Our target is ribosome-binding factor A from Chloroflexus aurantiacus, a bacterial protein that helps the small ribosomal subunit mature. The site spans a few strands and the loops and helices around them, and our 89-residue minibinder meets it with two helices.

Target sequence: MAKHRLQQVADTMQRVLGDVIQKELKDPRVGFATVTGVEVSADLQHAKVRISVMGSPEEREAAMAALQRARGFLRKRVAEEMSYMRFVPELHLIQDTSLDYTMHMDEVFRAIQHERLVNPPKLDDEQ

Starting binder: NEKEERIEMLIRYVEFLIELIELAKKIRKGIKIVKKSKGGNKKLLKELIKQYKIVVRHIKLFFRNFVKQVERFVDFLKKKDDDDDDDDD

In silico complex, binder last:
């Protein structure tokens, strides 16, 4: 199944990209970036690389800009580490914002607790 | 200096990881509460489980990156010590 091979390629790319970003890029702002996922197209022409960045919105924007500028270097390093491929997918670096919602869940929890105080859950007292 | 900048980066990593761990604990408590409720909100439970997985995944991946940054800091310190030793006659 092509799906198994695509997942192996994606997993390898995530490991390689993570190592290169952390160990081989000199811009210190990229150290706050983490590759959270890679999705490779079925034709192996394109790879979506999801990146989560800690820090302020300005710091996250700067890190993503630095990574975009380094995209050619990142692709080159992937090609060197994955030389068994005839060609290397074009990298599409996309910011992962899934944690933004989770970090604001305190307001959601307070709203749930307030709702339970005002409208307590029904007790199942059937005997 | 460069040493202080690297230490500040490591401290920020630890502070972020602690924040994520605290968030994961809060979500886990919420999951337990919703599971014990008769007539529980299945939509809320699914959302809480989804968010818990996101946070745990981030903790794991950022922790691995933190370890890499610690290794780079140790290498930085070893390089500085080697340079200082080379000045001895």
């Amino acid at each position: 199944m092509a799906k198994h091979r695509l997942q192996q390629v994606a997993d390898t790319m995530q490991r390689v990209l993570g190592d290169v970003i952390q160990k081989e890029l000199k811009d210190p702002r990229v150290g706050f970036a983490t590759v959270t996922g890679v999705e490779v197209s079925a034709d192996l022409q394109h790879a979506k690389v999801r990146i989560s960045v800690m820090g302020s919105p300005e710091e996250r924007e700067a890190a993503m800009a630095a990574l975009q500028r380094a995209r050619g270097f990142l692709r080159k390093r992937v090609a060197e580490e994955m030389s068994y491929m005839r060609f290397v997918p074009e990298l599409h670096l996309i910011q992962d914002t899934s944690l933004d919602y989770t970090m604001h869940m305190d307001e959601v929890f307070r709203a749930i607790q307030h709702e339970r105080l005002v409208n307590p859950p029904k007790l199942d007292d059937e005997q | 200096n460069e040493k202080e900048e690297r230490i500040e980066m490591l401290i920020r990593y630890v502070e972020f990881l602690i924040e994520l761990i605290e968030l994961a604990k809060k979500i886990r408590k919420g999951i337990k509460i919703v599971k014990k409720s008769k007539g529980g909100n299945k939509k809320l439970l699914k959302e809480l489980i989804k968010q818990y997985k996101i946070v745990v995944r981030h903790i794991k991946l950022f922790f691995r990156n933190f370890v890499k940054q610690v290794e780079r800091f140790v290498d930085f310190l070893k390089k500085k010590d080697d340079d200082d030793d080379d000045d001895d006659d």

Every structure and binding outcome here comes from computation, with nothing measured. Each variant is made from the best design so far, the parent, and its changes carry forward only if predicted binding improves. Changes are always on the binder.

## E22->N

Predicted affinity following E22->N is maintained relative to the parent. Neither side chain holds a contact with the target from this spot in the first helix, which probably explains why the charge is dispensable.

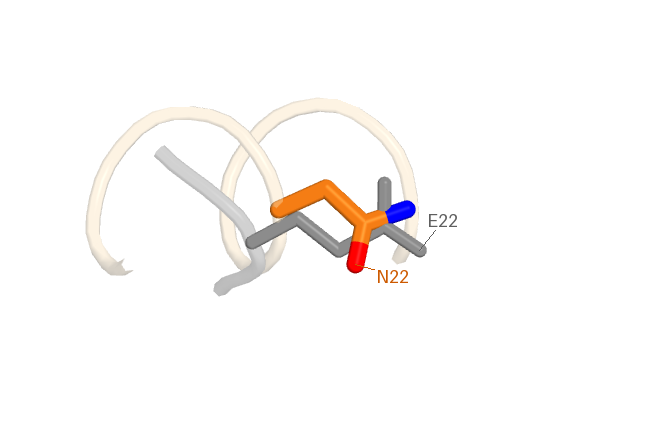
E22->N, with the old side chain gray and the new one orange; target residues, otherwise blue, are too distant to appear. Here and below, any dashes link polar atoms that lie close in one sampled model; some don't hold up in repeat predictions, and the text doesn't count them.

## S37->G

Next is the binder carrying S37->G, which matches the parent in predicted binding. This loop serine has no lasting partner, and glycine only grazes target N119.

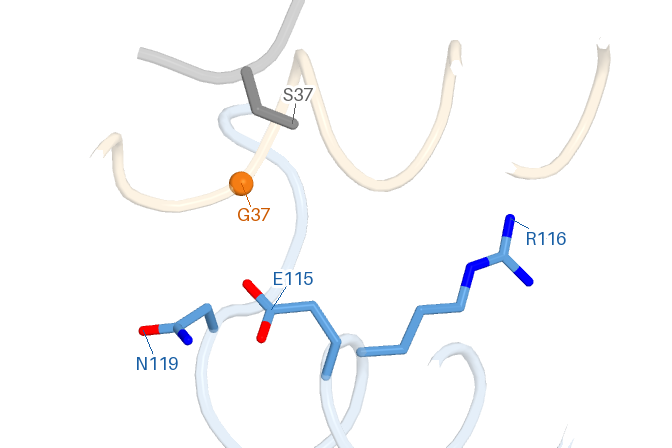
S37->G beside target E115, R116 and N119.

## R12->Q, L61->K, K68->R

The variant with R12->Q, L61->K and K68->R is predicted to bind worse. In the first helix, glutamine still rests on target F32 but gives up arginine's salt bridge to target E59. In the second, K61 keeps leucine's contact with target T34 but loses T36, while R68 preserves the salt bridge to target D19. Either loss could matter, but we cannot separate them.

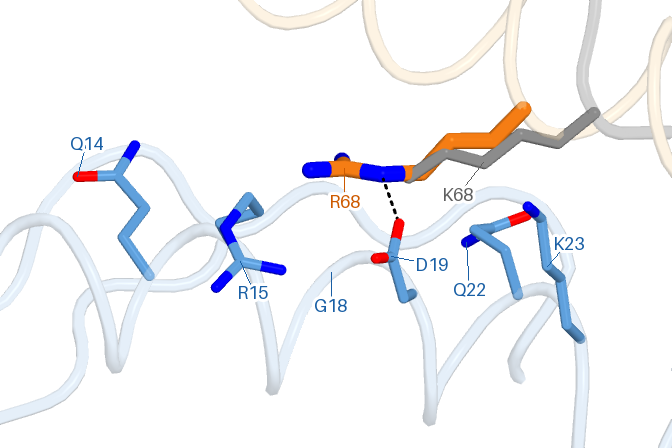
K68->R with target G18, D19, Q22 and K23.

## F16->L

With F16->L, binding is expected to decrease. The phenylalanine, in the first helix, lies against target M54, L99 and M103. Leucine reaches target F32 and M54 instead, and binder E19 also loses target M103. The larger ring seems better able to span this hydrophobic patch.

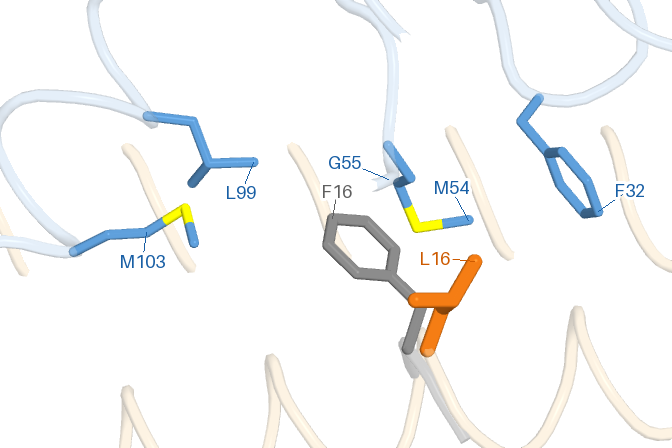
F16->L among target F32, M54, L99 and M103.

## F62->I

In this binder, F62->I boosts predicted binding, giving us a new parent. From the second helix, phenylalanine touches target T34, S52 and M54, whereas isoleucine keeps only T34. Those contacts don't explain the gain, though a smaller side chain may sit more comfortably against the strands.

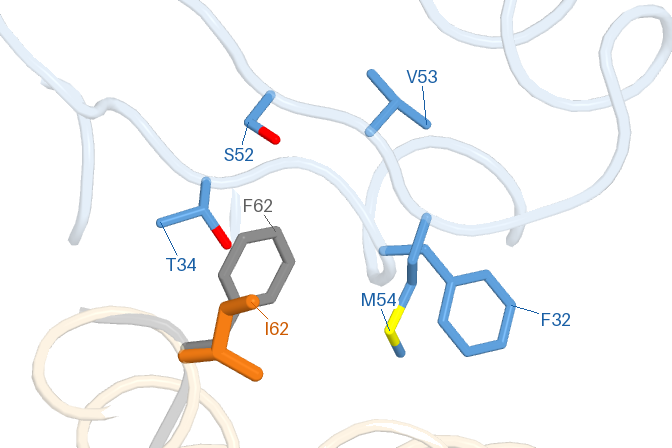
F62->I facing target T34, S52 and M54.

## R12->L, N65->Y, K68->N

Computed affinity following R12->L, N65->Y and K68->N falls sharply. The salt bridges to target E59 and D19 both go, although N68 hydrogen-bonds to D19. Tyrosine trades asparagine's hydrogen bonds to target A33 and T34 for ones to Q22 and V35. Binder Y13 and I62 also lose their packing on target M54 and T34, respectively. Perhaps the bulky ring shifts the fit, but any of these changes could contribute.

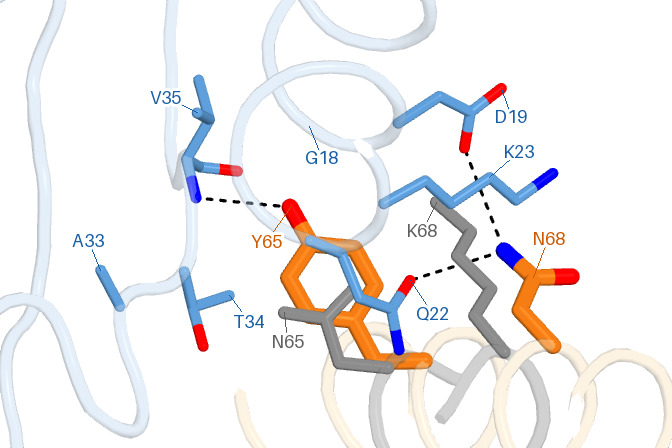
N65->Y and K68->N near target D19, Q22, T34 and V35.

## M9->W, E47->S, Q51->F

Now take the binder carrying M9->W, E47->S and Q51->F, which underperforms the parent in modelled binding. Tryptophan, in the first helix, keeps target F32 and adds P28, while serine gives up only a glancing touch on target Y101. In the second helix, Q51 hydrogen-bonds to target T102 and packs against Y101, T102 and M105. Phenylalanine cannot make that bond and sits against target Y101 and H104, a plausible but unisolated cause.

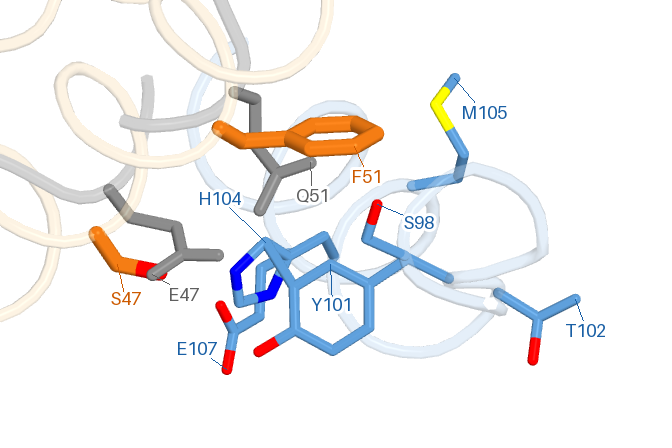
Q51->F and E47->S with target Y101, T102, H104 and M105.

## R57->H

The R57->H variant is predicted to bind about as well as the parent. Both residues hydrogen-bond from the second helix to the backbone of target T36, so arginine's length appears unnecessary.

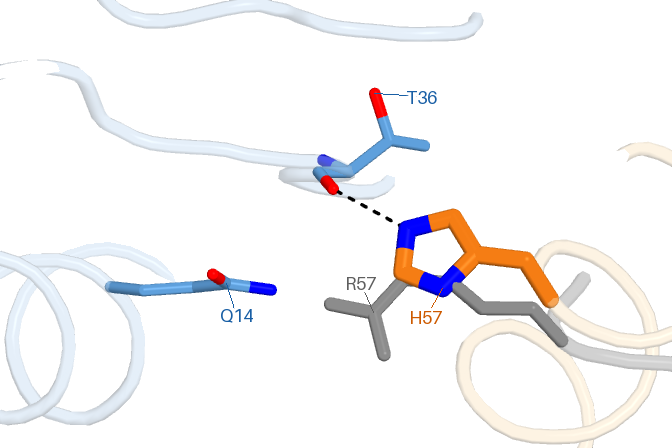
R57->H near target Q14 and T36.

## K38->A

With K38->A, binding is expected to stay level. The loop lysine leans on target K122 and shares a backbone hydrogen bond with target P120, and alanine keeps neither. These contacts may be worth little, or a new salt bridge from binder E71 to target K23 may compensate.

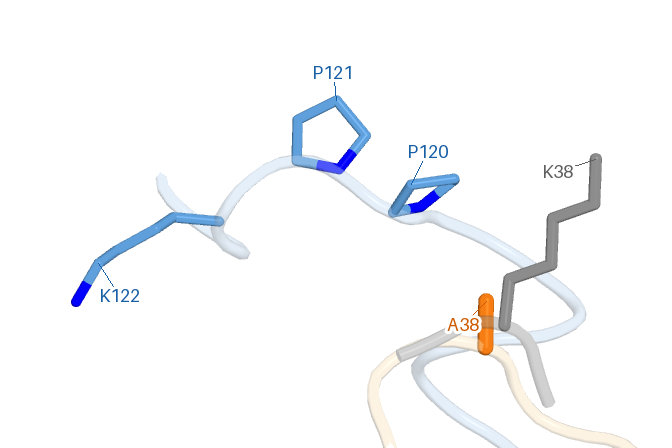
K38->A beside target P120, P121 and K122.

## M9->K, N41->Y, Q69->M

Together, M9->K, N41->Y and Q69->M reduce predicted binding. Lysine retains target F32 and adds G31, and loop position 41 moves from target E115 to L117 and P120. In the second helix, methionine forfeits glutamine's hydrogen bonds to target Q22. That loss may outweigh the added packing, though we never see it alone.

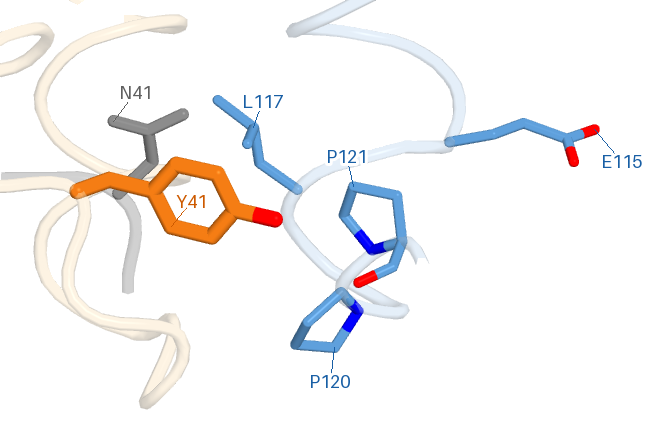
N41->Y with target E115, L117 and P120.

## K38->R, L61->F, K68->H

Predicted affinity following K38->R, L61->F and K68->H decreases. Arginine loses the backbone bond to target P120 and only brushes N119 and K122. Phenylalanine keeps target T36 and adds Q14, and histidine replaces the salt bridge to target D19 with a hydrogen bond. The contacts single out no cause.

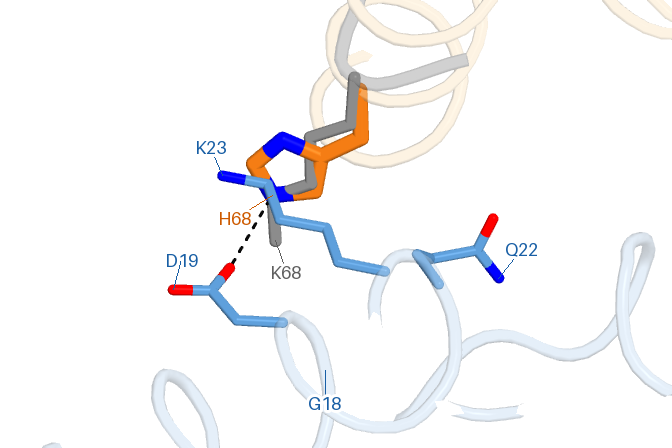
K68->H near target D19, Q22 and K23.

## N65->S, K68->L, Q69->R

Here we have the binder carrying N65->S, K68->L and Q69->R, which outperforms the parent in predicted binding, so all three carry forward. Serine keeps the hydrogen bond to target T34 while losing the one to A33. Leucine gives up the salt bridge but lies along target D19, Q22 and K23, and arginine preserves the hydrogen bonds to Q22 while adding packing. Elsewhere, binder E71 pairs with target K23, and binder H58 loses its bond to target S52. A snugger fit around target Q22 may be the reason, but the credit belongs to the set.

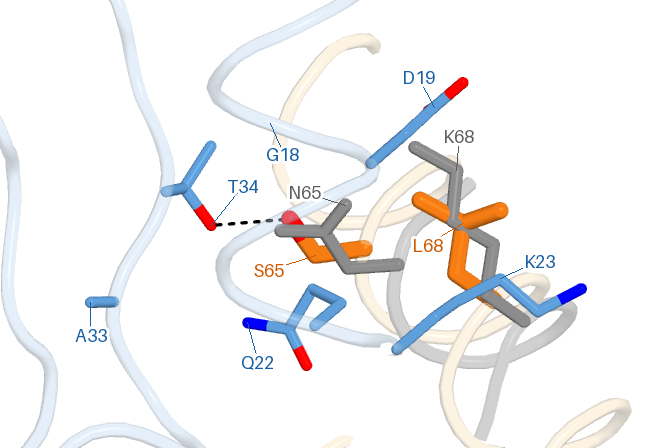
K68->L and N65->S with target D19, Q22, K23 and T34.

## I11->T

The I11->T variant is predicted to bind about as well as its parent. Neither residue engages the target from this first-helix position. Binder E71 and R72 lose contact with target K23 at no evident cost, suggesting those interactions are secondary.

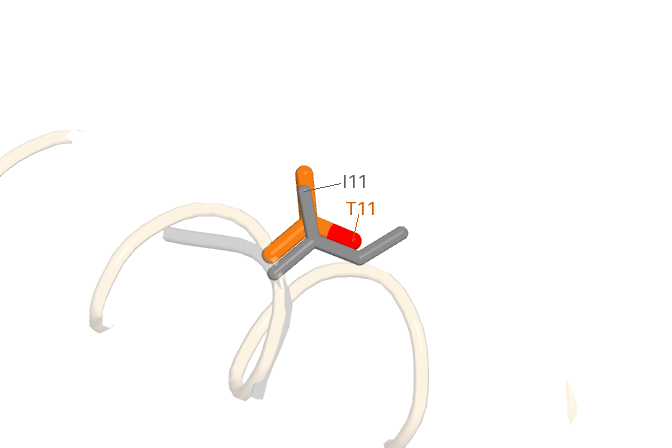
I11->T, with no target residue near enough to draw.

## H58->D

With H58->D, binding is expected to drop steeply. Histidine, midway along the second helix, packs against target T36 and L99. Aspartate loses both and hydrogen-bonds to target Y101, while binder R57 loses its bond to the T36 backbone. A short, charged side chain probably suits this partly hydrophobic spot poorly, since burying a carboxylate is costly.

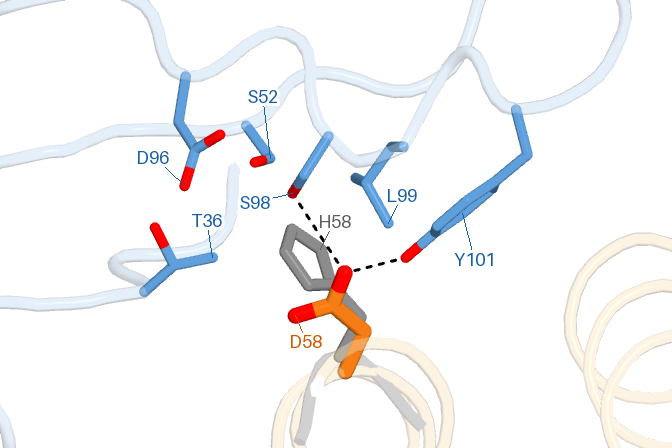
H58->D among target T36, D96, L99 and Y101.

## G30->L, R57->H, L61->N

Combined, G30->L, R57->H and L61->N leave predicted binding essentially unaltered. In the first helix, leucine packs against target F109 where glycine only skims target I112, but binder I33 loses I112. Histidine keeps the backbone bond to target T36, and asparagine swaps packing on T36 for a hydrogen bond to target Q14. These effects may be small or may cancel.

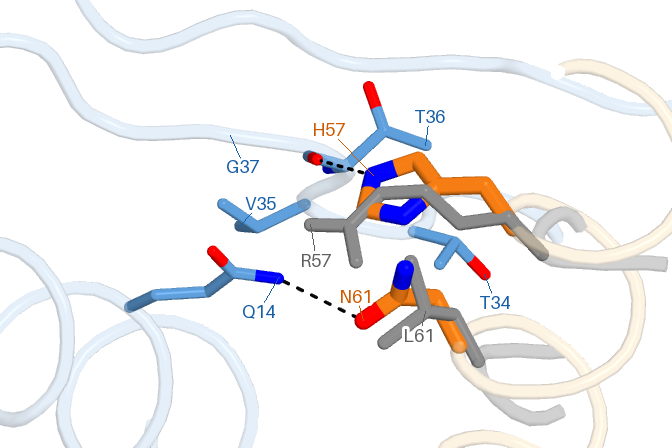
L61->N and R57->H with target Q14, T34 and T36.

## L61->N

Predicted affinity following L61->N alone is maintained. Asparagine packs against target T36 as leucine does and adds a hydrogen bond to target Q14, while binder H58 regains its bond to target S52. Extra hydrogen bonds may gain little when they merely replace bonds to water.

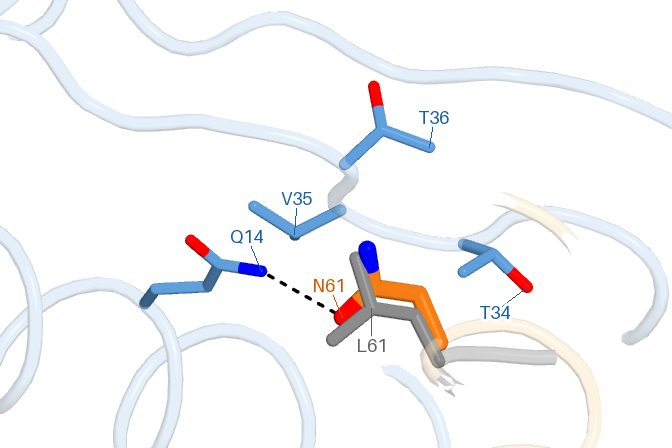
L61->N beside target Q14 and T36.

## What this target wants

Our best design carries F62->I, N65->S, K68->L and Q69->R. It is predicted to bind far better than the start, with a confidently modelled interface.

Final binder: NEKEERIEMLIRYVEFLIELIELAKKIRKGIKIVKKSKGGNKKLLKELIKQYKIVVRHIKLIFRSFVLRVERFVDFLKKKDDDDDDDDD

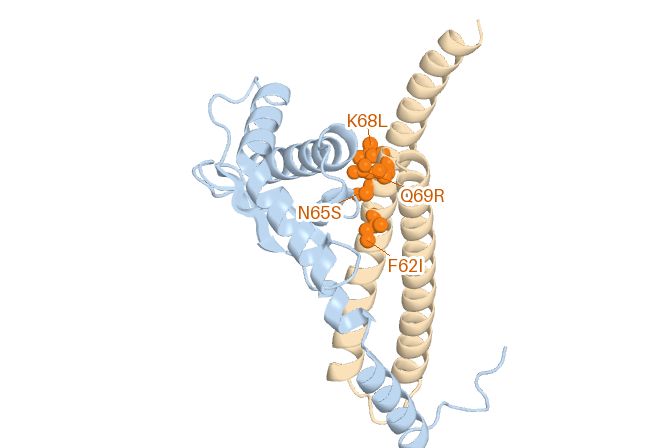
The final complex, with the target pale blue, the binder pale orange and the changed side chains as orange spheres.

At the center, the predictions favor rings at binder positions 16 and 58: phenylalanine across target M54, L99 and M103, and histidine against target T36 and L99. At binder position 62, against target T34, they prefer the smaller isoleucine. Around target Q22 they favor, as a set, a small polar residue at 65, leucine at 68 and arginine at 69. More tentatively, they support keeping binder R12 for its salt bridge to target E59 and binder Q51 for its hydrogen bond to target T102.

They argue most clearly against aspartate at 58 and leucine at 16, and also against the combinations containing tyrosine at 65 or methionine at 69. Binder positions 11, 22, 37, 38, 57 and 61 each tolerate the single change tried, so those look like the places with room to vary.